# A nanobody against NADPH-dependent 7-cyano-7-deazaguanine reductase

The target was an NADPH-dependent 7-cyano-7-deazaguanine reductase from the PVC group of bacteria.

Target sequence: MTDETKLTGLTLLKKGETRYPTSPDEAKLETFENANQGRNYWITFKTSEFTSLCPITGQPDFATITIEYIPNKICVESKSLKLYLFSFRQTGTFYEEIVNRIYTDLEKELQPKRLVVNGDFTARGGITSSVKIDSAEA

Its site combined a helical surface bearing Lys82, Phe86 and Arg89, strand residues such as Thr47, Pro60 and Phe62, and loops carrying Arg19, Tyr20, Glu49 and Gln90. The binder was a 118-residue nanobody.

Starting binder: QVKLEESGGGLVQAGGSLRLSCAASGSIDSIVLMGWFRQAPGKEREFVADIYLEVGITYYADSVKGRFTIYRDNYKNTVYLQMNSLKPEDTAVYYCNAFDLDLFREYWGQGTQVTVSS

Folding the sequences together gives this model.
């Protein structure tokens, strides 16, 4: 049986809007059981290719997003996470909202022992911006 | 590996039209989005338009809405930018880009010059 959802993390029957969500509200974070619950370990996802829209100019903002967590019972499936991050591409919002949204969604879905979300946004006018949320501080 | 080849640039008078083409080749199965950016001399690269390949949803920069149309030929993995009512401020190098969801990676073409004379 050919399972095309394994290739993209999506179903072929949903090749319309649900396969390529255009906002984080449409994206689904998929999970699987943490098979190594007897120890604490870090999982890191990092991308320098994150894009959203500047709410003022309507032009893309580019960022490096780093997500680090210690799983509890479940882990996030990596292709669904990619699709979730991609879904911000047409979202016009401020840097702080982006990082807070990613933190909130991951915390809700994973209930991890520790979660750190960091966004480093490309300079505007010679000033770079960073936003970081660490569950140890929340 | 993805290769993007742009064509269709050139010199045109204000009010005229051009159609840019970008053909994607190589390992393109997971390319989900293609589009165009432009860069004028001394300015930052700016977004022009893109299209979500499976669903055909399009987005445009405000500066080109109503004048430019992006569309694709699914059969040949090619996207087009129809540029109408061209203005001198549209003069720029136009770059095709594509996004590979599986690799979470953007690819860029070499650019094609568009020059709009008054």
């Amino acid at each position: 049986m050919t399972d095309e959802t394994k290739l993209t993390g999506l179903t072929l029957l949903k090749k319309g809007e649900t396969r390529y969500p255009t906002s984080p509200d449409e994206a689904k974070l998929e999970t699987f059981e943490n098979a190594n619950q007897g120890r604490n370990y870090w999982i890191t996802f990092k991308t320098s290719e994150f894009t959203s829209l500047c709410p003022i100019t309507g032009q893309p903002d580019f960022a490096t997003i780093t997500i680090e967590y210690i799983p509890n019972k479940i882990c996030v499936e990596s292709k669904s996470l990619k699709l979730y991050l991609f879904s911000f591409r047409q979202t016009g919002t401020f840097y702080e909202e982006i990082v807070n949204r990613i933190y909130t969604d991951l915390e809700k879905e994973l209930q991890p022992k520790r979660l750190v979300v960091n966004g480093d946004f490309t300079a505007r006018g010679g000033i770079t911006s960073s936003v970081k949320i660490d569950s140890a501080e929340a | 590996q993805v290769k993007l080849e742009e064509s269709g640039g050139g010199l045109v008078q204000a009010g005229g039209s051009l159609r840019l083409s970008c053909a994607a080749s190589g390992s393109i199965d997971s390319i989900v989005l293609m589009g165009w950016f432009r860069q004028a001399p001394g300015k930052e690269r700016e977004f022009v338009a893109d299209i979500y390949l499976e669903v055909g949803i399009t987005y445009y920069a405000d500066s080109v809405k109503g004048r430019f149309t992006i569309y694709r030929d699914n059969y040949k993995n090619t996207v087009y930018l129809q540029m109408n009512s061209l203005k001198p401020e549209d003069t720029a190098v136009y770059y095709c880009n594509a996004f590979d969801l599986d690799l979470f990676r953007e690819y860029w073409g070499q650019g094609t010059q568009v020059t709009v004379s008054s």

Every structure and outcome here came from computer prediction, and none was measured. Each variant was built on the current lead and compared with it. Numbering runs sequentially along each chain, without an antibody scheme. Changes always belong to the binder, and the residues they touch to the target.

## 1. Y52L, L101W and F104Y

In the starting design, CDR2's Tyr52 rested against the target's Thr22, Phe86 and Gln90. In CDR3, Leu101 touched Leu83 and Phe86, while Phe104 lay among Thr47, Glu49, Lys82, Leu85 and Phe86.

I'd call this variant a heavy loser for predicted binding. It had no reliable pose from which to read contacts. Enlarging two packed CDR3 side chains may have crowded the helix, but no single change could be blamed.

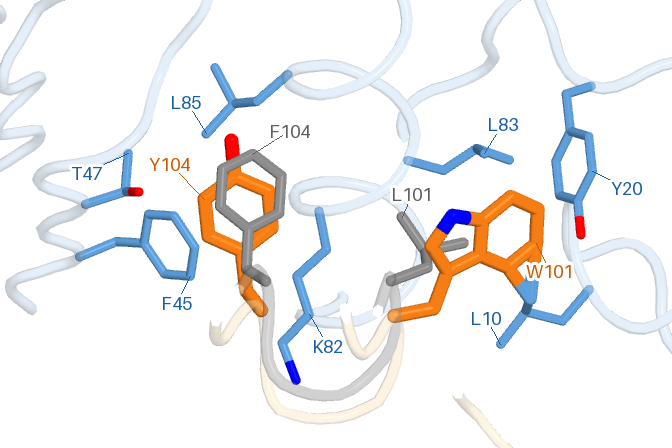
F104Y and L101W near the target's Thr47, Lys82, Leu83 and Leu85, with old side chains gray, new ones orange and target residues blue. Each close-up shows one of several predicted models, with close polar atoms joined by dashes; some don't hold up in repeat predictions, and the text doesn't count them.

## 2. V32I and Y52A

Val32 in CDR1 sat against the target's Tyr20 and Phe86, and Tyr52 shared Phe86 while also reaching Thr22 and Gln90.

The computed binding call was a loss. Ile32 kept both partners, but Ala52 touched only Tyr20, and the binder's Leu101 lost Phe86. Cutting a ring down to a methyl group probably removed too much packing surface.

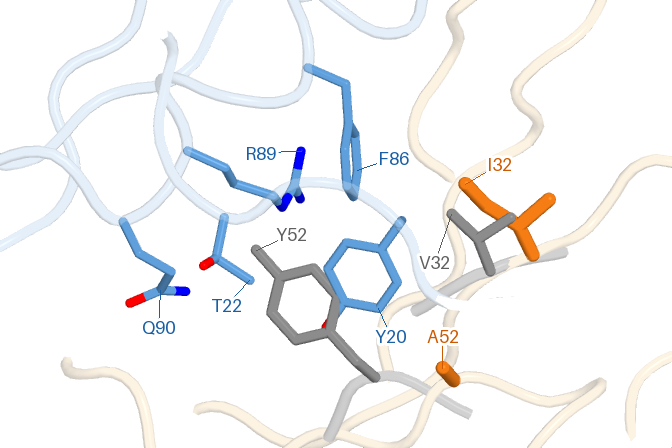
Y52A and V32I beside the target's Tyr20, Thr22, Phe86 and Gln90.

## 3. Y52L and E106N

Tyr52 still lay against Thr22, Phe86 and Gln90. Glu106 in CDR3 formed a salt bridge with the target's Arg89, but sat close to the like charge of Glu49.

The pair was predicted to stabilize the complex and became the current lead. Leu52 settled against Tyr20 and Phe86, and Asn106 hydrogen-bonded to Glu49. Trading repulsion for a hydrogen bond plausibly outweighed the lost salt bridge, though the leucine may also have contributed.

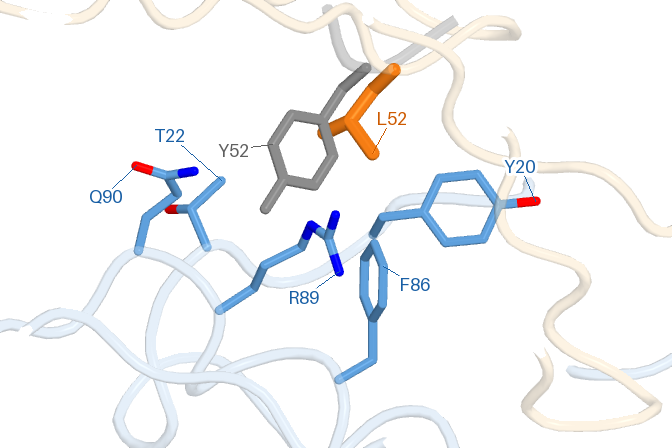
Y52L with the target's Tyr20, Thr22, Phe86 and Gln90.

## 4. L33I and R105Y

CDR1's Leu33 lay against the target's Phe86 and Arg89, while CDR3's Arg105 only grazed Glu49.

Together these changes boosted predicted binding, and both were carried forward. Each kept its predecessor's contacts, but the nanobody shifted. Its Asp29 gained a backbone hydrogen bond with the target's Arg19, its Glu54 bonded to that arginine's backbone, and its Leu52 moved from Phe86 to Gln90. Its framework gave up some contact with Gln59 and Pro60. The new hold on Arg19 may explain the gain, although the local contacts did not explain the shift.

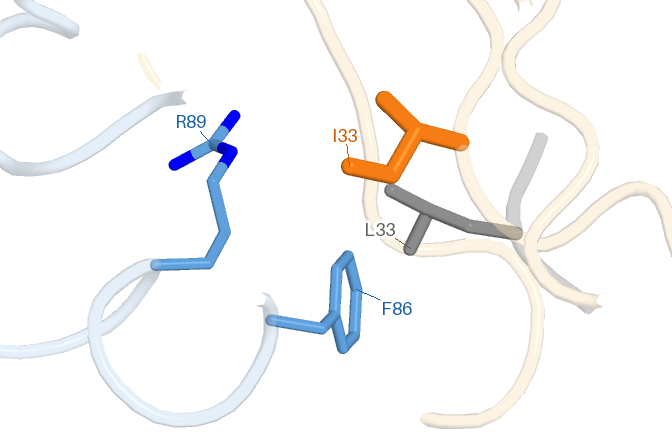
L33I next to the target's Phe86 and Arg89.

## 5. E54N and L103Y

Glu54 in CDR2 now held the target's Arg19 through packing, a salt bridge and a hydrogen bond to its backbone. Leu103 in CDR3 merely brushed Lys82.

These changes decreased the nanobody's expected affinity. Asn54 bonded to the backbone of Thr18 and leaned on Tyr20, while Tyr103 stayed peripheral. The binder's Asp29 also let go of Arg19. A shorter, neutral amide cannot form a salt bridge, which I suspect was the main cost.

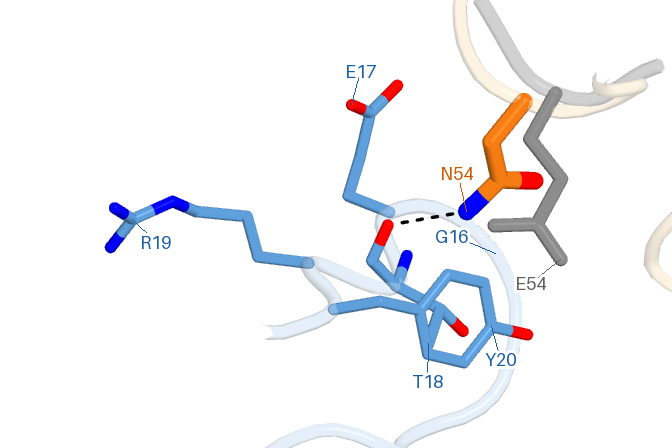
E54N beside the target's Thr18, Arg19 and Tyr20.

## 6. S30T and F104M

CDR1's Ser30 made only glancing contact with the target's Arg19, whereas Phe104 was nestled among Thr47, Glu49, Lys82, Leu85 and Phe86.

I'd count this pair a loser in the prediction. Thr30 remained marginal, and Met104 kept only Thr47 and Lys82. A slender, flexible chain seemed a poor substitute for a broad ring that reached across strand and helix.

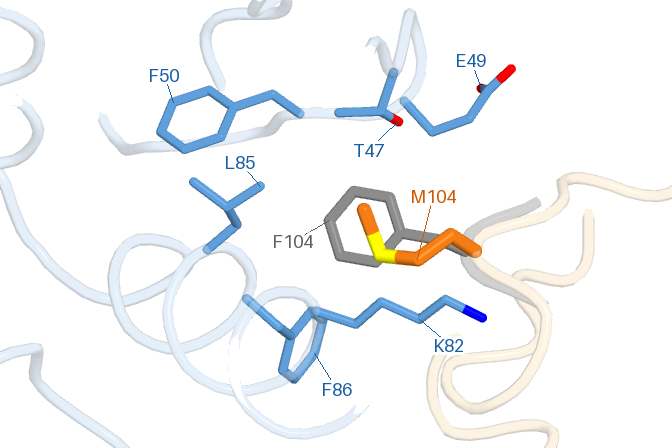
F104M among the target's Thr47, Glu49, Lys82, Leu85 and Phe86.

## 7. L52I and I57T

Both positions lay in CDR2, with Leu52 resting on the target's Gln90 and Ile57 just skimming it.

The call on modelled binding was a loss. The replacements made the same contacts, but the binder's Glu54 lost its packing and backbone bond with Arg19, and its Tyr59 left Arg89. Branching closer to the backbone at position 52, or less hydrophobic bulk at 57, may have unsettled the loop.

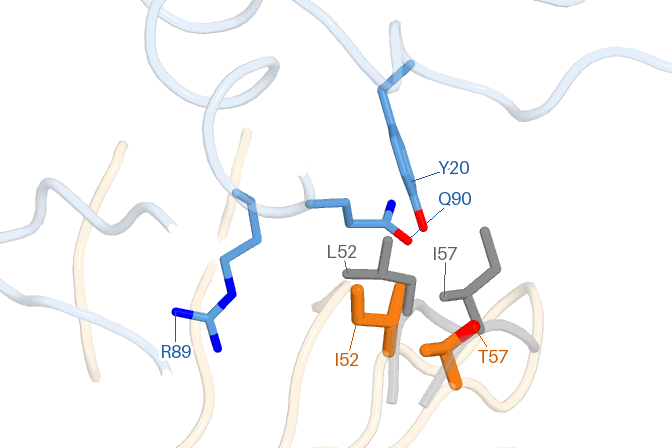
L52I and I57T near the target's Tyr20, Arg89 and Gln90.

## 8. F104L and N106D

Phe104 spanned the surface from the target's Thr47 to Phe86, and Asn106 lay against Glu49 and hydrogen-bonded to it.

The predicted outcome was a sharply destabilized complex, with no trustworthy pose. Leucine offered less surface than the ring, and aspartate would have put a negative charge back beside Glu49. Either could have been responsible.

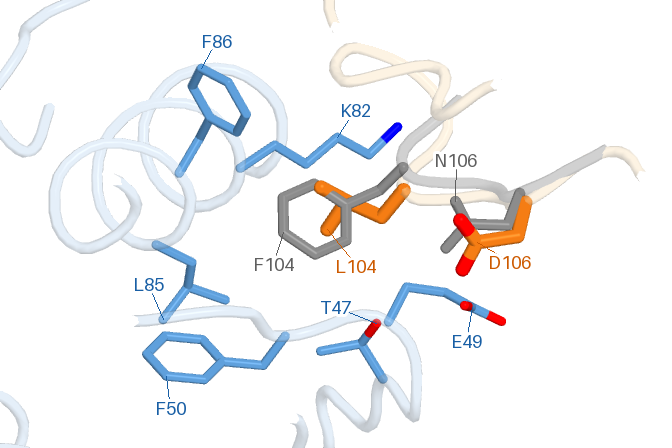
F104L and N106D, with the variant laid onto the earlier design's pose, near the target's Thr47, Glu49, Lys82 and Phe86.

## 9. Y59N and L103N

CDR2's Tyr59 stretched across the target's Leu53, Pro60 and Arg89. Leu103 sat at the fringe near Lys82.

In the model, this pair greatly reduced binding. Asn59 only grazed Gln90, and Asn103 had no consistent partner. The nanobody shifted, breaking the salt bridge from its Asp50 to Arg89 and the bond from its Asp29 to Arg19. The tyrosine ring had probably braced the pose, something a small amide could not do.

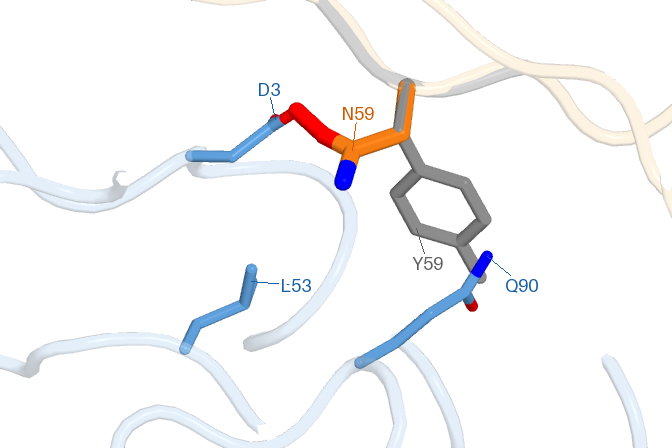
Y59N, with the old binder laid onto the new pose, near the target's Leu53 and Gln90.

## 10. L52P and V55T

Leu52 leaned on the target's Gln90, and its CDR2 neighbor Val55 lightly touched Thr18.

These changes markedly decreased predicted affinity. Thr55 made fuller contact with Thr18, but Pro52 scarcely reached Tyr20, and the binder's Asp50 and Asp29 lost their links to Arg89 and Arg19. Proline restricts the backbone and lacks an amide hydrogen, so distortion of CDR2 seemed the likeliest cause.

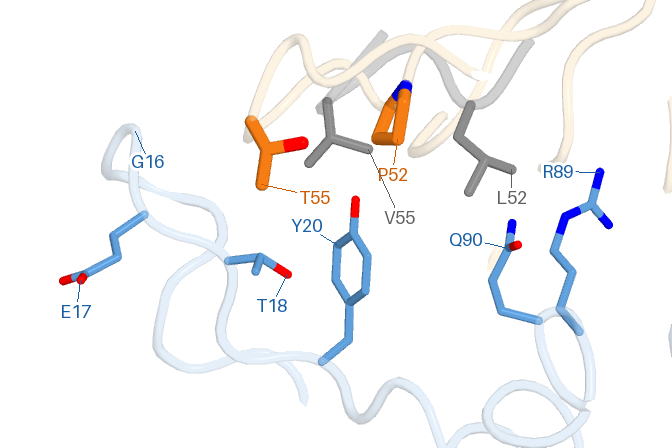
L52P and V55T near the target's Thr18, Tyr20, Arg89 and Gln90.

## 11. D50H, Y59Q and Y105R

CDR2's Asp50 was salt-bridged to the target's Arg89, and Tyr59 covered Leu53, Pro60 and Arg89. Tyr105, which had been arginine at the start, grazed Glu49.

I'd call the trio a loser by a wide predicted margin. His50 only brushed Gln90, Gln59 retained just Leu53, and Arg105 stayed marginal. The pose moved, and both backbone bonds with Arg19 disappeared. Removing the charge partner and the ring from around Arg89 probably undermined that part of the interface.

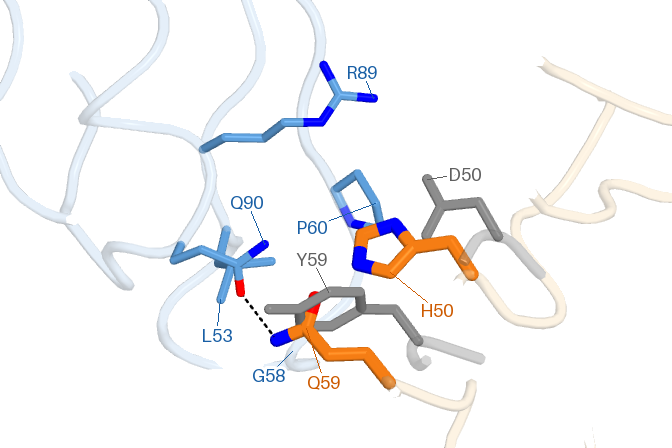
Y59Q and D50H with the target's Leu53, Pro60, Arg89 and Gln90.

## 12. L52F and N106S

Leu52 touched the target's Gln90, and Asn106 was hydrogen-bonded to Glu49.

The computed binding call was essentially no change, so the current lead stayed. Phe52 reached both Arg89 and Gln90, and Ser106 bonded to Glu49 through side chain and backbone. Meanwhile the binder's Tyr59 lost Arg89, and its Glu54 lost the bond to Arg19's backbone. The gains and losses may simply have cancelled.

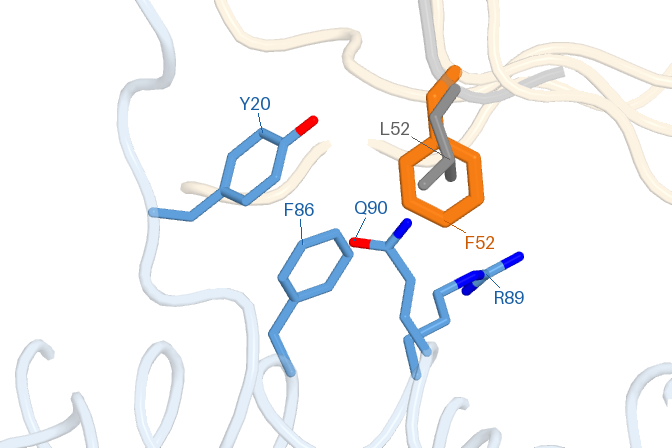
L52F beside the target's Arg89 and Gln90.

## 13. S30G and I33V

Ser30 hovered at the edge of the target's Arg19, while Ile33 lay against Phe86 and Arg89.

The pair was predicted to destabilize the complex. Gly30 had no lasting contact, Val33 kept only Phe86, and the nanobody slid out of both backbone bonds with Arg19. Valine was perhaps too short to reach Arg89, and glycine may have loosened CDR1.

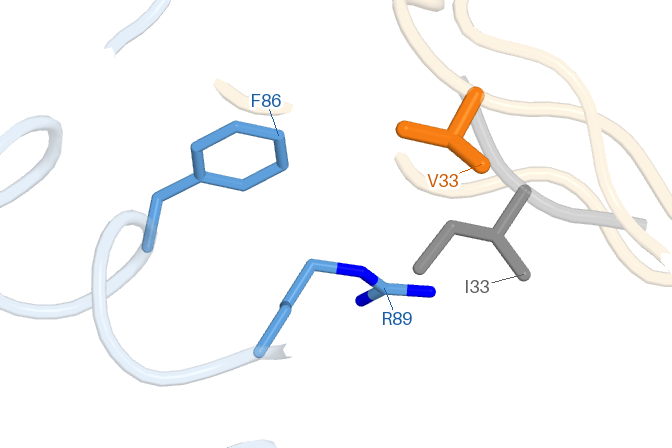
I33V with the target's Phe86 and Arg89.

## 14. V32L and L103I

Val32 sat between the target's Tyr20 and Phe86, and Leu103 made slight contact with Lys82.

These two changes severely reduced modelled binding. Leu32 kept both aromatic partners, while Ile103 had no steady contact. The pose shifted, taking the binder's Asp29 off Arg19, its Phe37 off Phe62 and its Leu52 off Gln90. The longer leucine may have pushed CDR1 outward, but the local contacts did not account for so large a loss.

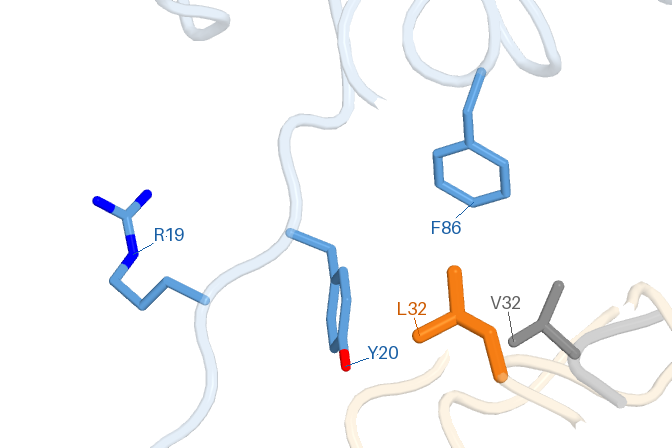
V32L near the target's Arg19, Tyr20 and Phe86.

## 15. D29E, V55T and N106K

Asp29 made a backbone hydrogen bond with the target's Arg19, Val55 skimmed Thr18, and Asn106 was bonded to Glu49.

Together the three increased predicted affinity, making this variant the current lead. Glu29 preserved the backbone bond, Thr55 remained peripheral, and Lys106 only brushed Glu49 and Phe62. A positive charge near Glu49 could have helped at a distance, but no salt bridge appeared, and the contacts left the gain unexplained.

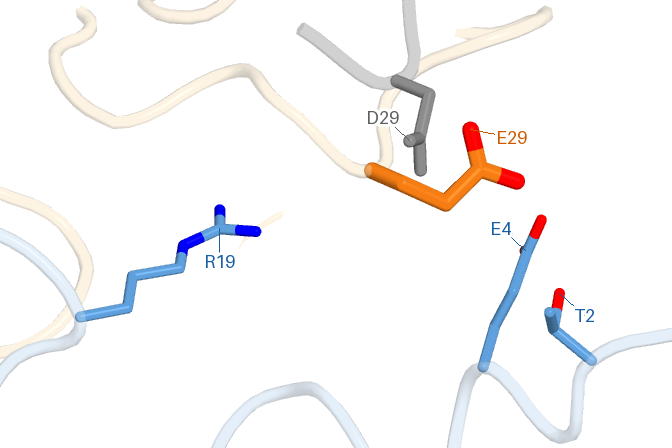
D29E with the target's Thr2, Glu4 and Arg19.

## The resulting design

Variant 15 was the best overall, with a confidently modelled interface and far better predicted binding than the start. It carried D29E, L33I, Y52L, V55T, R105Y and E106K.

Final binder: QVKLEESGGGLVQAGGSLRLSCAASGSIESIVIMGWFRQAPGKEREFVADILLETGITYYADSVKGRFTIYRDNYKNTVYLQMNSLKPEDTAVYYCNAFDLDLFYKYWGQGTQVTVSS

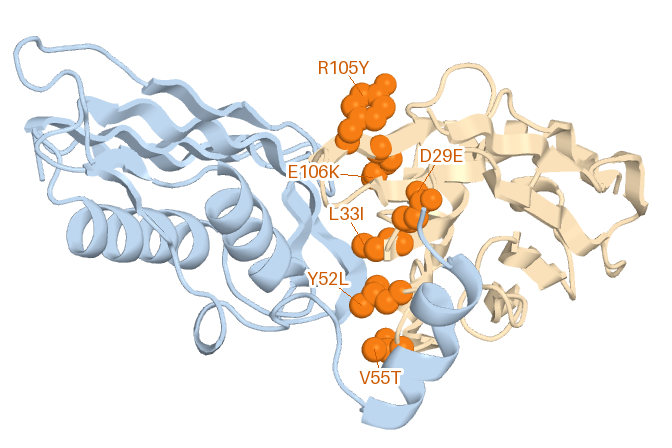
The whole final complex, with the target pale blue, the binder pale orange and side chains that differ from the start as orange spheres.

## What this target wants

Every variant combined changes, so preferences at single positions remain inferences. The predictions favored a hydrophobic cluster around the target's Phe86, supplied by the binder's Val32, Ile33, Phe99, Leu101 and especially the broad ring of Phe104. Beside it, the binder's Asp102 made a backbone bond with Lys82, and framework residues Phe37 and Phe47 covered the target's Pro60 and Phe62 patch.

They also favored acidic partners for the target's arginines, Asp50 for Arg89 and Glu54 for Arg19, with a backbone bond from position 29 reinforcing the latter. Binder position 59 did best with tyrosine, 52 with leucine or phenylalanine, and 106, near the target's Glu49, with a neutral polar residue or lysine.

The predictions argued against an acid at 106, alanine or proline at 52, enlarging Val32, and giving up Phe104, Tyr59 or either salt bridge. Even Leu103, despite its slight contact, was never replaced in a variant that improved.